The target is the Fe-S cluster assembly iron-binding protein IscA from Actinomycetes.

Target sequence: MLTIEPAAARAIVDLVASEGAAPEGGLRVQALAGSSPEQPMVTVSVSPSATEIDTVFVDEDTAARVFVDQATADVVDGRTLSLEEREPPRFAVR

Starting minibinder sequence: SPSEKEKERLKKIAREALKAVEENGGNGLFASSDGNEEMKKLFDEMMEIREKWKKKGNVEKLIKEAREAVERFIKKQ

This is the structural model for those sequences.
Amino acid sequence: MLTIEPAAARAIVDLVASEGAAPEGGLRVQALAGSSPEQPMVTVSVSPSATEIDTVFVDEDTAARVFVDQATADVVDGRTLSLEEREPPRFAVR
Amino acid sequence: SPSEKEKERLKKIAREALKAVEENGGNGLFASSDGNEEMKKLFDEMMEIREKWKKKGNVEKLIKEAREAVERFIKKQ
Repeated sequence: MLTIEPAAARAIVDLVASEGAAPEGGLRVQALAGSSPEQPMVTVSVSPSATEIDTVFVDEDTAARVFVDQATADVVDGRTLSLEEREPPRFAVR
Repeated sequence: SPSEKEKERLKKIAREALKAVEENGGNGLFASSDGNEEMKKLFDEMMEIREKWKKKGNVEKLIKEAREAVERFIKKQ
């Protein structure tokens, strides 16, 4: 399971809306080849919808959506998607 | 050797990060993890390059500078 921190969930909703992908869009989290559960390295991007084989995490407070494929689900399992406080703010997997 | 295998792994990740930039036209972001400071620095640089050129709508310069950053990283390994 991937935990979505409140600040990250709000950032996802704002980003999806700014990209014109609301209401079904979400943040696609994709493991880079060579990453591992011990050192997850991911890209994040807006996707307008999940695929049929995606795992979808939904933040109940904001309805923010995160889409992952099976390989990425294994890499980020037990991790937290957070938003680092910097300019500009940056997503992190912790 | 363990350090040689780790260098090859880091090069692979860097190449895959560049491929992602090329495929998504700079629309993606990178999320860091703890553990590798040189890779974290590369991802920070790629994010700065993205912010610079996405604001100006210049995907070609974004990709070119991202490629150059990745190539410098690979040569250092």

Nothing here is measured: all structures and effects on binding are computed predictions.

The first design swaps E to W at position 16 and F to S at position 30 of the binder. Next to the starting sequence, it is predicted to bind far worse. Originally, E16 in the first helix rests against target A33, and F30 in the binder's strand against target T43. The variant cannot be placed reliably on the target, so neither swap can be singled out. The starting sequence remains the incumbent, the best design so far.

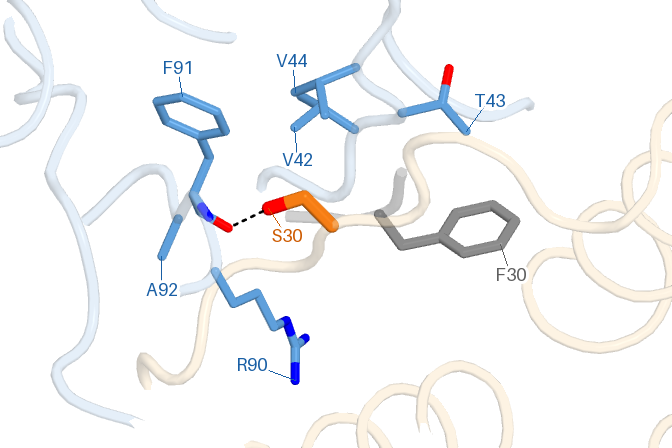
F to S at position 30 near target V42, T43 and V44, with the old side chain gray, the new one orange and target residues blue. Dashes in these pictures mark polar contacts in a single prediction; the text goes by what most predictions agree on, which may be fewer bonds.

After S to N at position 32 and D to S at position 44, the binder is expected to bind about as before. N32 adds hydrogen bonds to target E84 and the backbone of target F91. Position 44 trades salt bridges with target R86 and R90 for a hydrogen bond to R90. Gains and losses may cancel, and neither swap is kept.

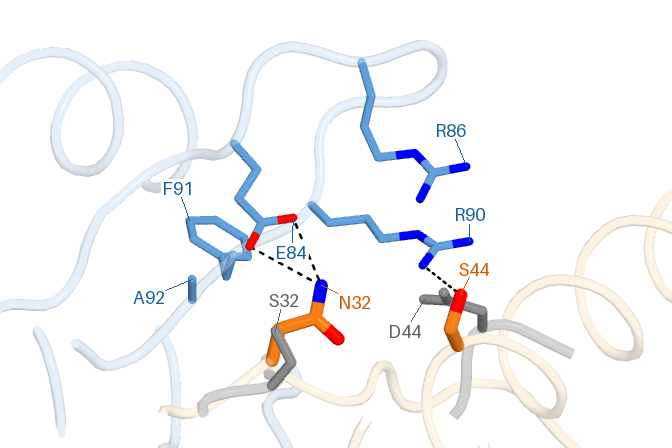
S to N at position 32 and D to S at position 44, with target E84, R86, R90 and F91.

Swapping E to S at position 16 and S to M at position 32 brings a predicted gain in complex formation. The short S16 touches target L32 as well as A33 and hydrogen-bonds to the A33 backbone. M32 lies against target M41, a nonpolar match, while the backbone bond to target V93 passes from binder position 32 to S33. Either swap could be responsible, and both enter the new incumbent.

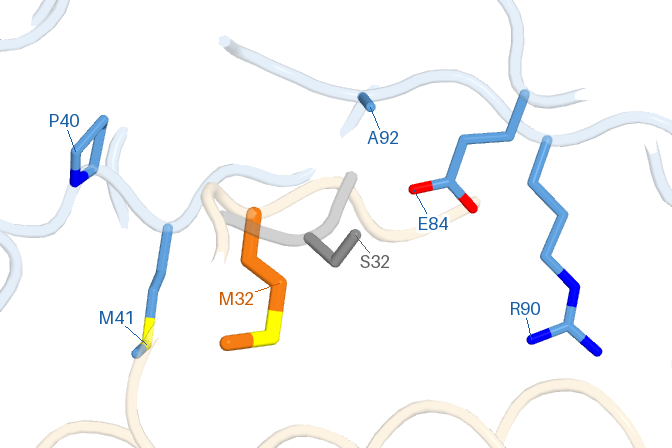
S to M at position 32, with target P40, M41 and A92.

Next to the incumbent, a design with R to E at position 9 and A to Q at position 31 is predicted to bind far worse. R9 had hydrogen-bonded to target G34, S36 and Q39, a donor role that glutamate cannot fill. A31 had fitted against target F91 and A92, where glutamine may lack room. Both explanations are tentative, since no dependable complex emerges.

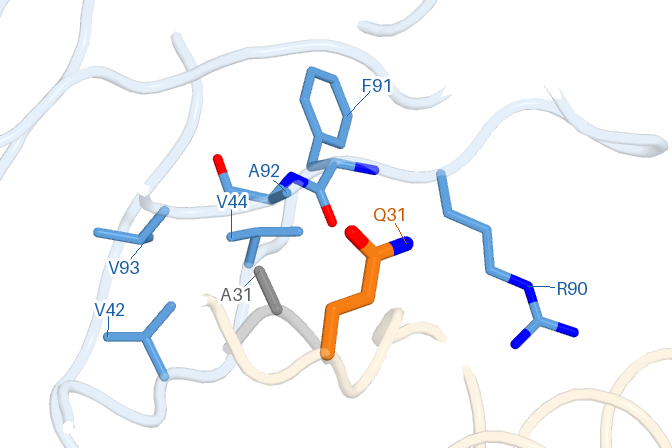
A to Q at position 31, laid onto the incumbent's pose, with target V42, F91 and A92.

After S to T at position 16 and L to K at position 29, the binder is expected to hold far more loosely. Its placement becomes uncertain. Threonine's extra methyl group might disturb the fit at target A33, while lysine brings a charge to where leucine met the nonpolar target V44. The incumbent stands.

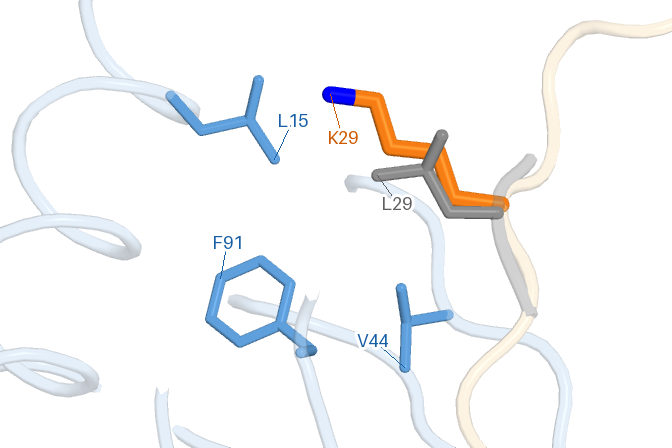
L to K at position 29, with target L15, V44 and F91.

For F to Q at position 30 with F to I at position 43, the computed consequence is a loss of binding. Q30 only grazes target T43, and I43, in the second helix, no longer reaches target L32 and M41. The aromatic rings seem to cover surface that these replacements cannot, and both phenylalanines stay.

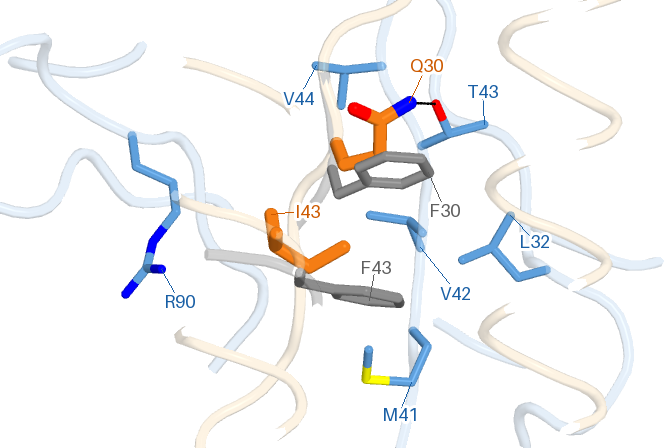
F to Q at position 30 and F to I at position 43, with target L32, M41 and T43.

Compared with the incumbent, the design carrying K to R at position 12 and F to Y at position 30 binds worse in the prediction. R12 largely loses the lysine's contact with target A33 and G34, although Y30 still meets target T43. Elsewhere, binder F43 parts from target M41 and binder D44 from target R86. Even conservative swaps may shift the wider interface, and these are dropped.

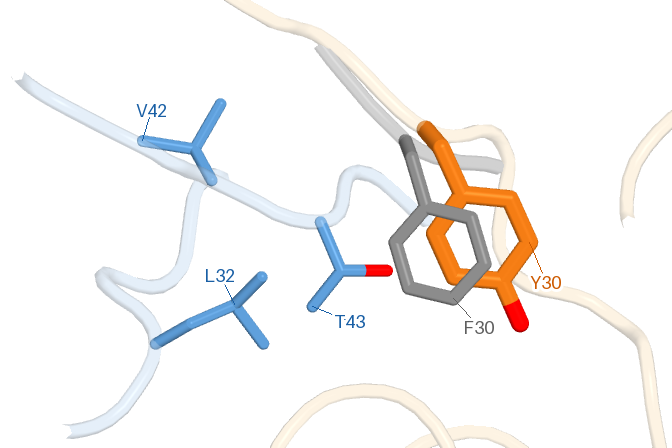
F to Y at position 30, with target L32, V42 and T43.

After I to M at position 13 and S to K at position 16, modelled binding is far weaker, and no trustworthy arrangement of the partners is found. In the incumbent, I13 nestles among target L32, G34 and M41, and S16 lies close to the target backbone at A33. Longer side chains may fit poorly here, but their separate effects are unknown.

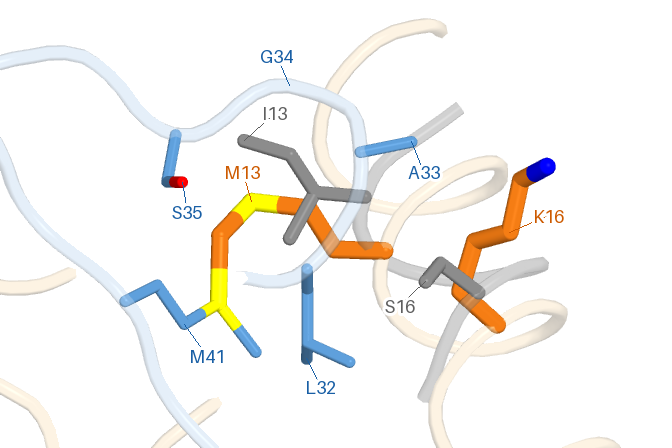
I to M at position 13 and S to K at position 16, with target L32, A33, G34 and M41.

Swapping K to Y at position 12 and A to L at position 31 causes a large predicted loss. Y12 keeps the contacts with target A33 and G34. L31 extends its packing beyond target F91 and A92 to V42, V44 and V93, yet binder S33 loses its backbone bond to target V93. The added bulk may wedge the chains apart. Neither swap is retained.

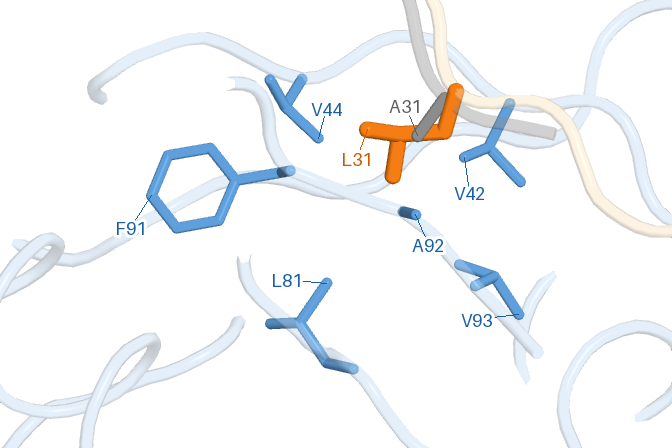
A to L at position 31, with target V42, V44, F91, A92 and V93.

Next to the incumbent, the design with L to A at position 29 and D to E at position 44 is predicted to bind far better. A29 gives up side-chain contact with target V44 but keeps the backbone bond, and E44 bridges to target R86 but not R90. The gains appear elsewhere: binder F30 reaches target L32, binder M32 bonds to the backbone of target V93, and binder K40 pairs with target E84. A smaller residue at 29 may let the strand settle, though the longer acid could also contribute. This design becomes the incumbent.

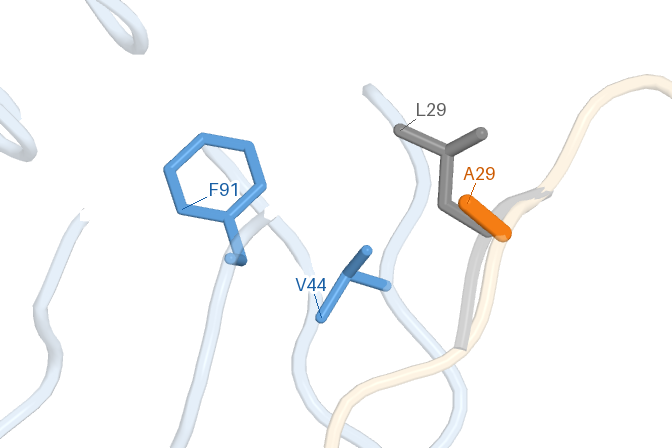
L to A at position 29, with target V44 and F91.

After M to R at position 32 and M to Q at position 47, the binder is expected to bind far more loosely. R32 forms a salt bridge with target E84, but leaves target M41 and brings positive charge close to target R86 and R90. Repulsion and lost nonpolar contact plausibly outweigh the new pairing. Q47 still touches target R90, and its share is unclear. Both swaps are discarded.

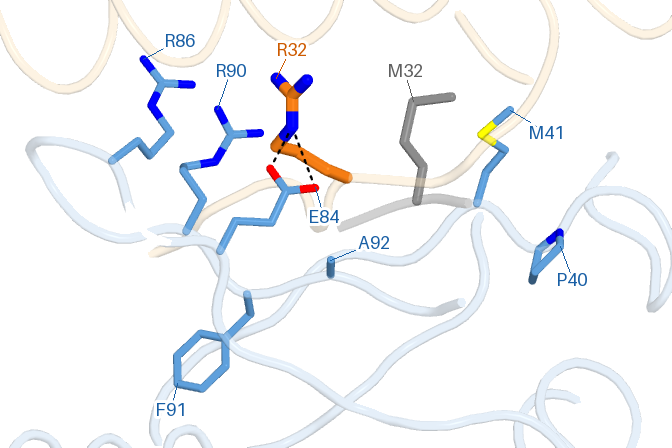
M to R at position 32, with target M41, E84, R86 and R90.

For A to S at position 29 with E to V at position 44, the predicted result is a loss. S29 preserves the backbone bond to target V44, although its hydroxyl may suit that nonpolar neighbor poorly. Valine at binder position 44 cannot form the salt bridge to target R86, and binder K40 also separates from target E84. The incumbent is unchanged.

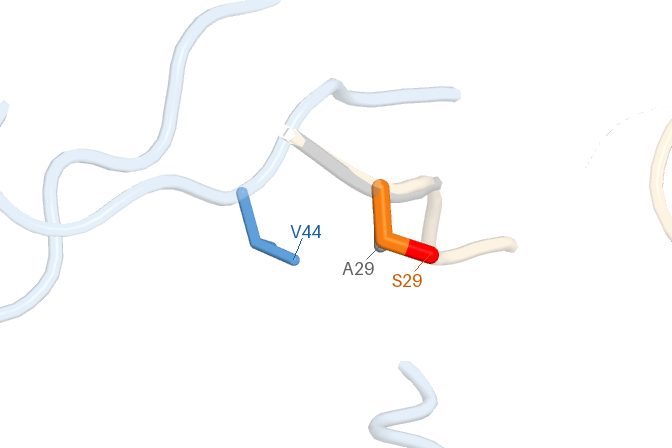
A to S at position 29, beside target V44.

Against the incumbent, a design with E to N at position 6 and A to L at position 29 is computed to bind far worse. Position 6 only brushes target Q39 with either residue. L29 keeps the backbone bond to target V44, while the bridge from binder K40 to target E84 disappears. These contacts explain little, but the earlier gain accompanying alanine points toward the returning leucine.

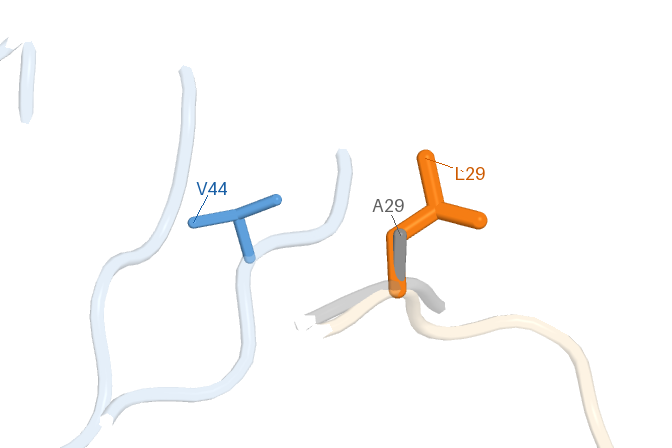
A to L at position 29, beside target V44.

After A to L at position 31 and M to Q at position 47, predicted binding is far looser. Q47 retains contact with target R90. L31 again spreads onto target V42, V44 and V93, and again a backbone bond to V93 is lost, this time from binder M32. The repetition suggests crowding, although Q47 has also appeared in a much weaker design and cannot be cleared.

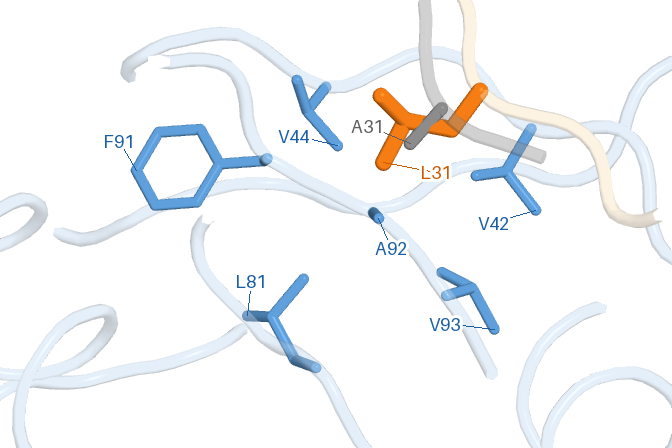
A to L at position 31, with target V42, V44, L81, F91 and V93.

Swapping G to V at position 28 and K to A at position 40 yields a predicted gain. Where glycine only skimmed target V44 and S45, V28 leans on target T43 from the loop before the binder's strand. Binder G35 also gains a backbone hydrogen bond to target Q39. A40 has no lasting target contact, so the salt bridge with target E84 appears dispensable. Both swaps pass into the incumbent.

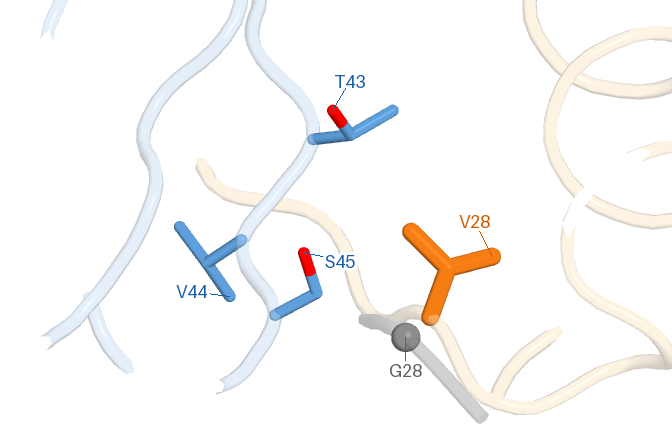
G to V at position 28, with target T43, V44 and S45.

Next to this incumbent, the design with A to S at position 17 and F to Y at position 30 is predicted to bind far worse. S17 and Y30 keep their respective contacts with target L32 and T43, but binder V28 loses target T43 and binder M32 its backbone bond to target V93. Each swap adds a hydroxyl, which may be costly to bury. Neither is kept.

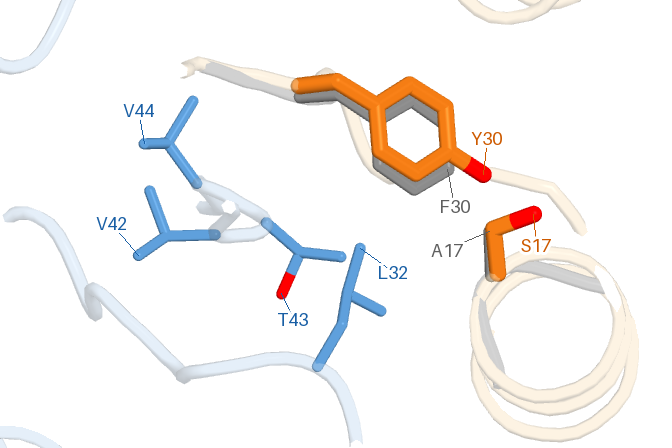
A to S at position 17 and F to Y at position 30, with target L32, V42, T43 and V44.

The best design overall carries S16, V28, A29, M32, A40 and E44. Its interface is modelled with confidence, and it is predicted to bind far better than the start.

Final sequence: SPSEKEKERLKKIARSALKAVEENGGNVAFAMSDGNEEMAKLFEEMMEIREKWKKKGNVEKLIKEAREAVERFIKKQ

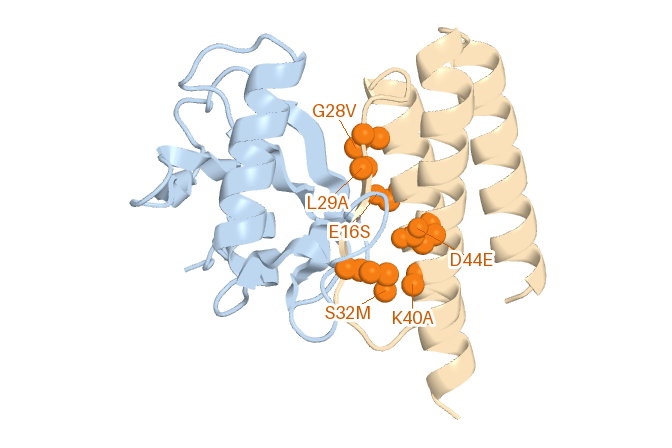
The final complex, with the target pale blue, the binder pale orange and side chains that differ from the start as orange spheres.

The predictions favor a binder whose residues 29 to 33 pair through their backbone with target V44, V42, V93 and P40. Along that stretch they prefer alanine at 29 and 31, phenylalanine at 30 against target T43, and methionine at 32 against target M41, with a valine at 28 adding nonpolar contact. From the helices, binder I13, A17 and F43 cover the nonpolar patch around target L32, while binder R9 and the small S16 hydrogen-bond to the target backbone at G34 and A33. An acid at binder position 44 complements target R86 and R90.

Because the swaps come in pairs, each preference is an inference. The predictions disfavor designs with bulk at 29 or 31, large residues at 16, more polar replacements for binder F30, or positive charge at 32 near the target's arginines. Extra side-chain contacts seem not to pay when they come at the expense of the backbone pairing.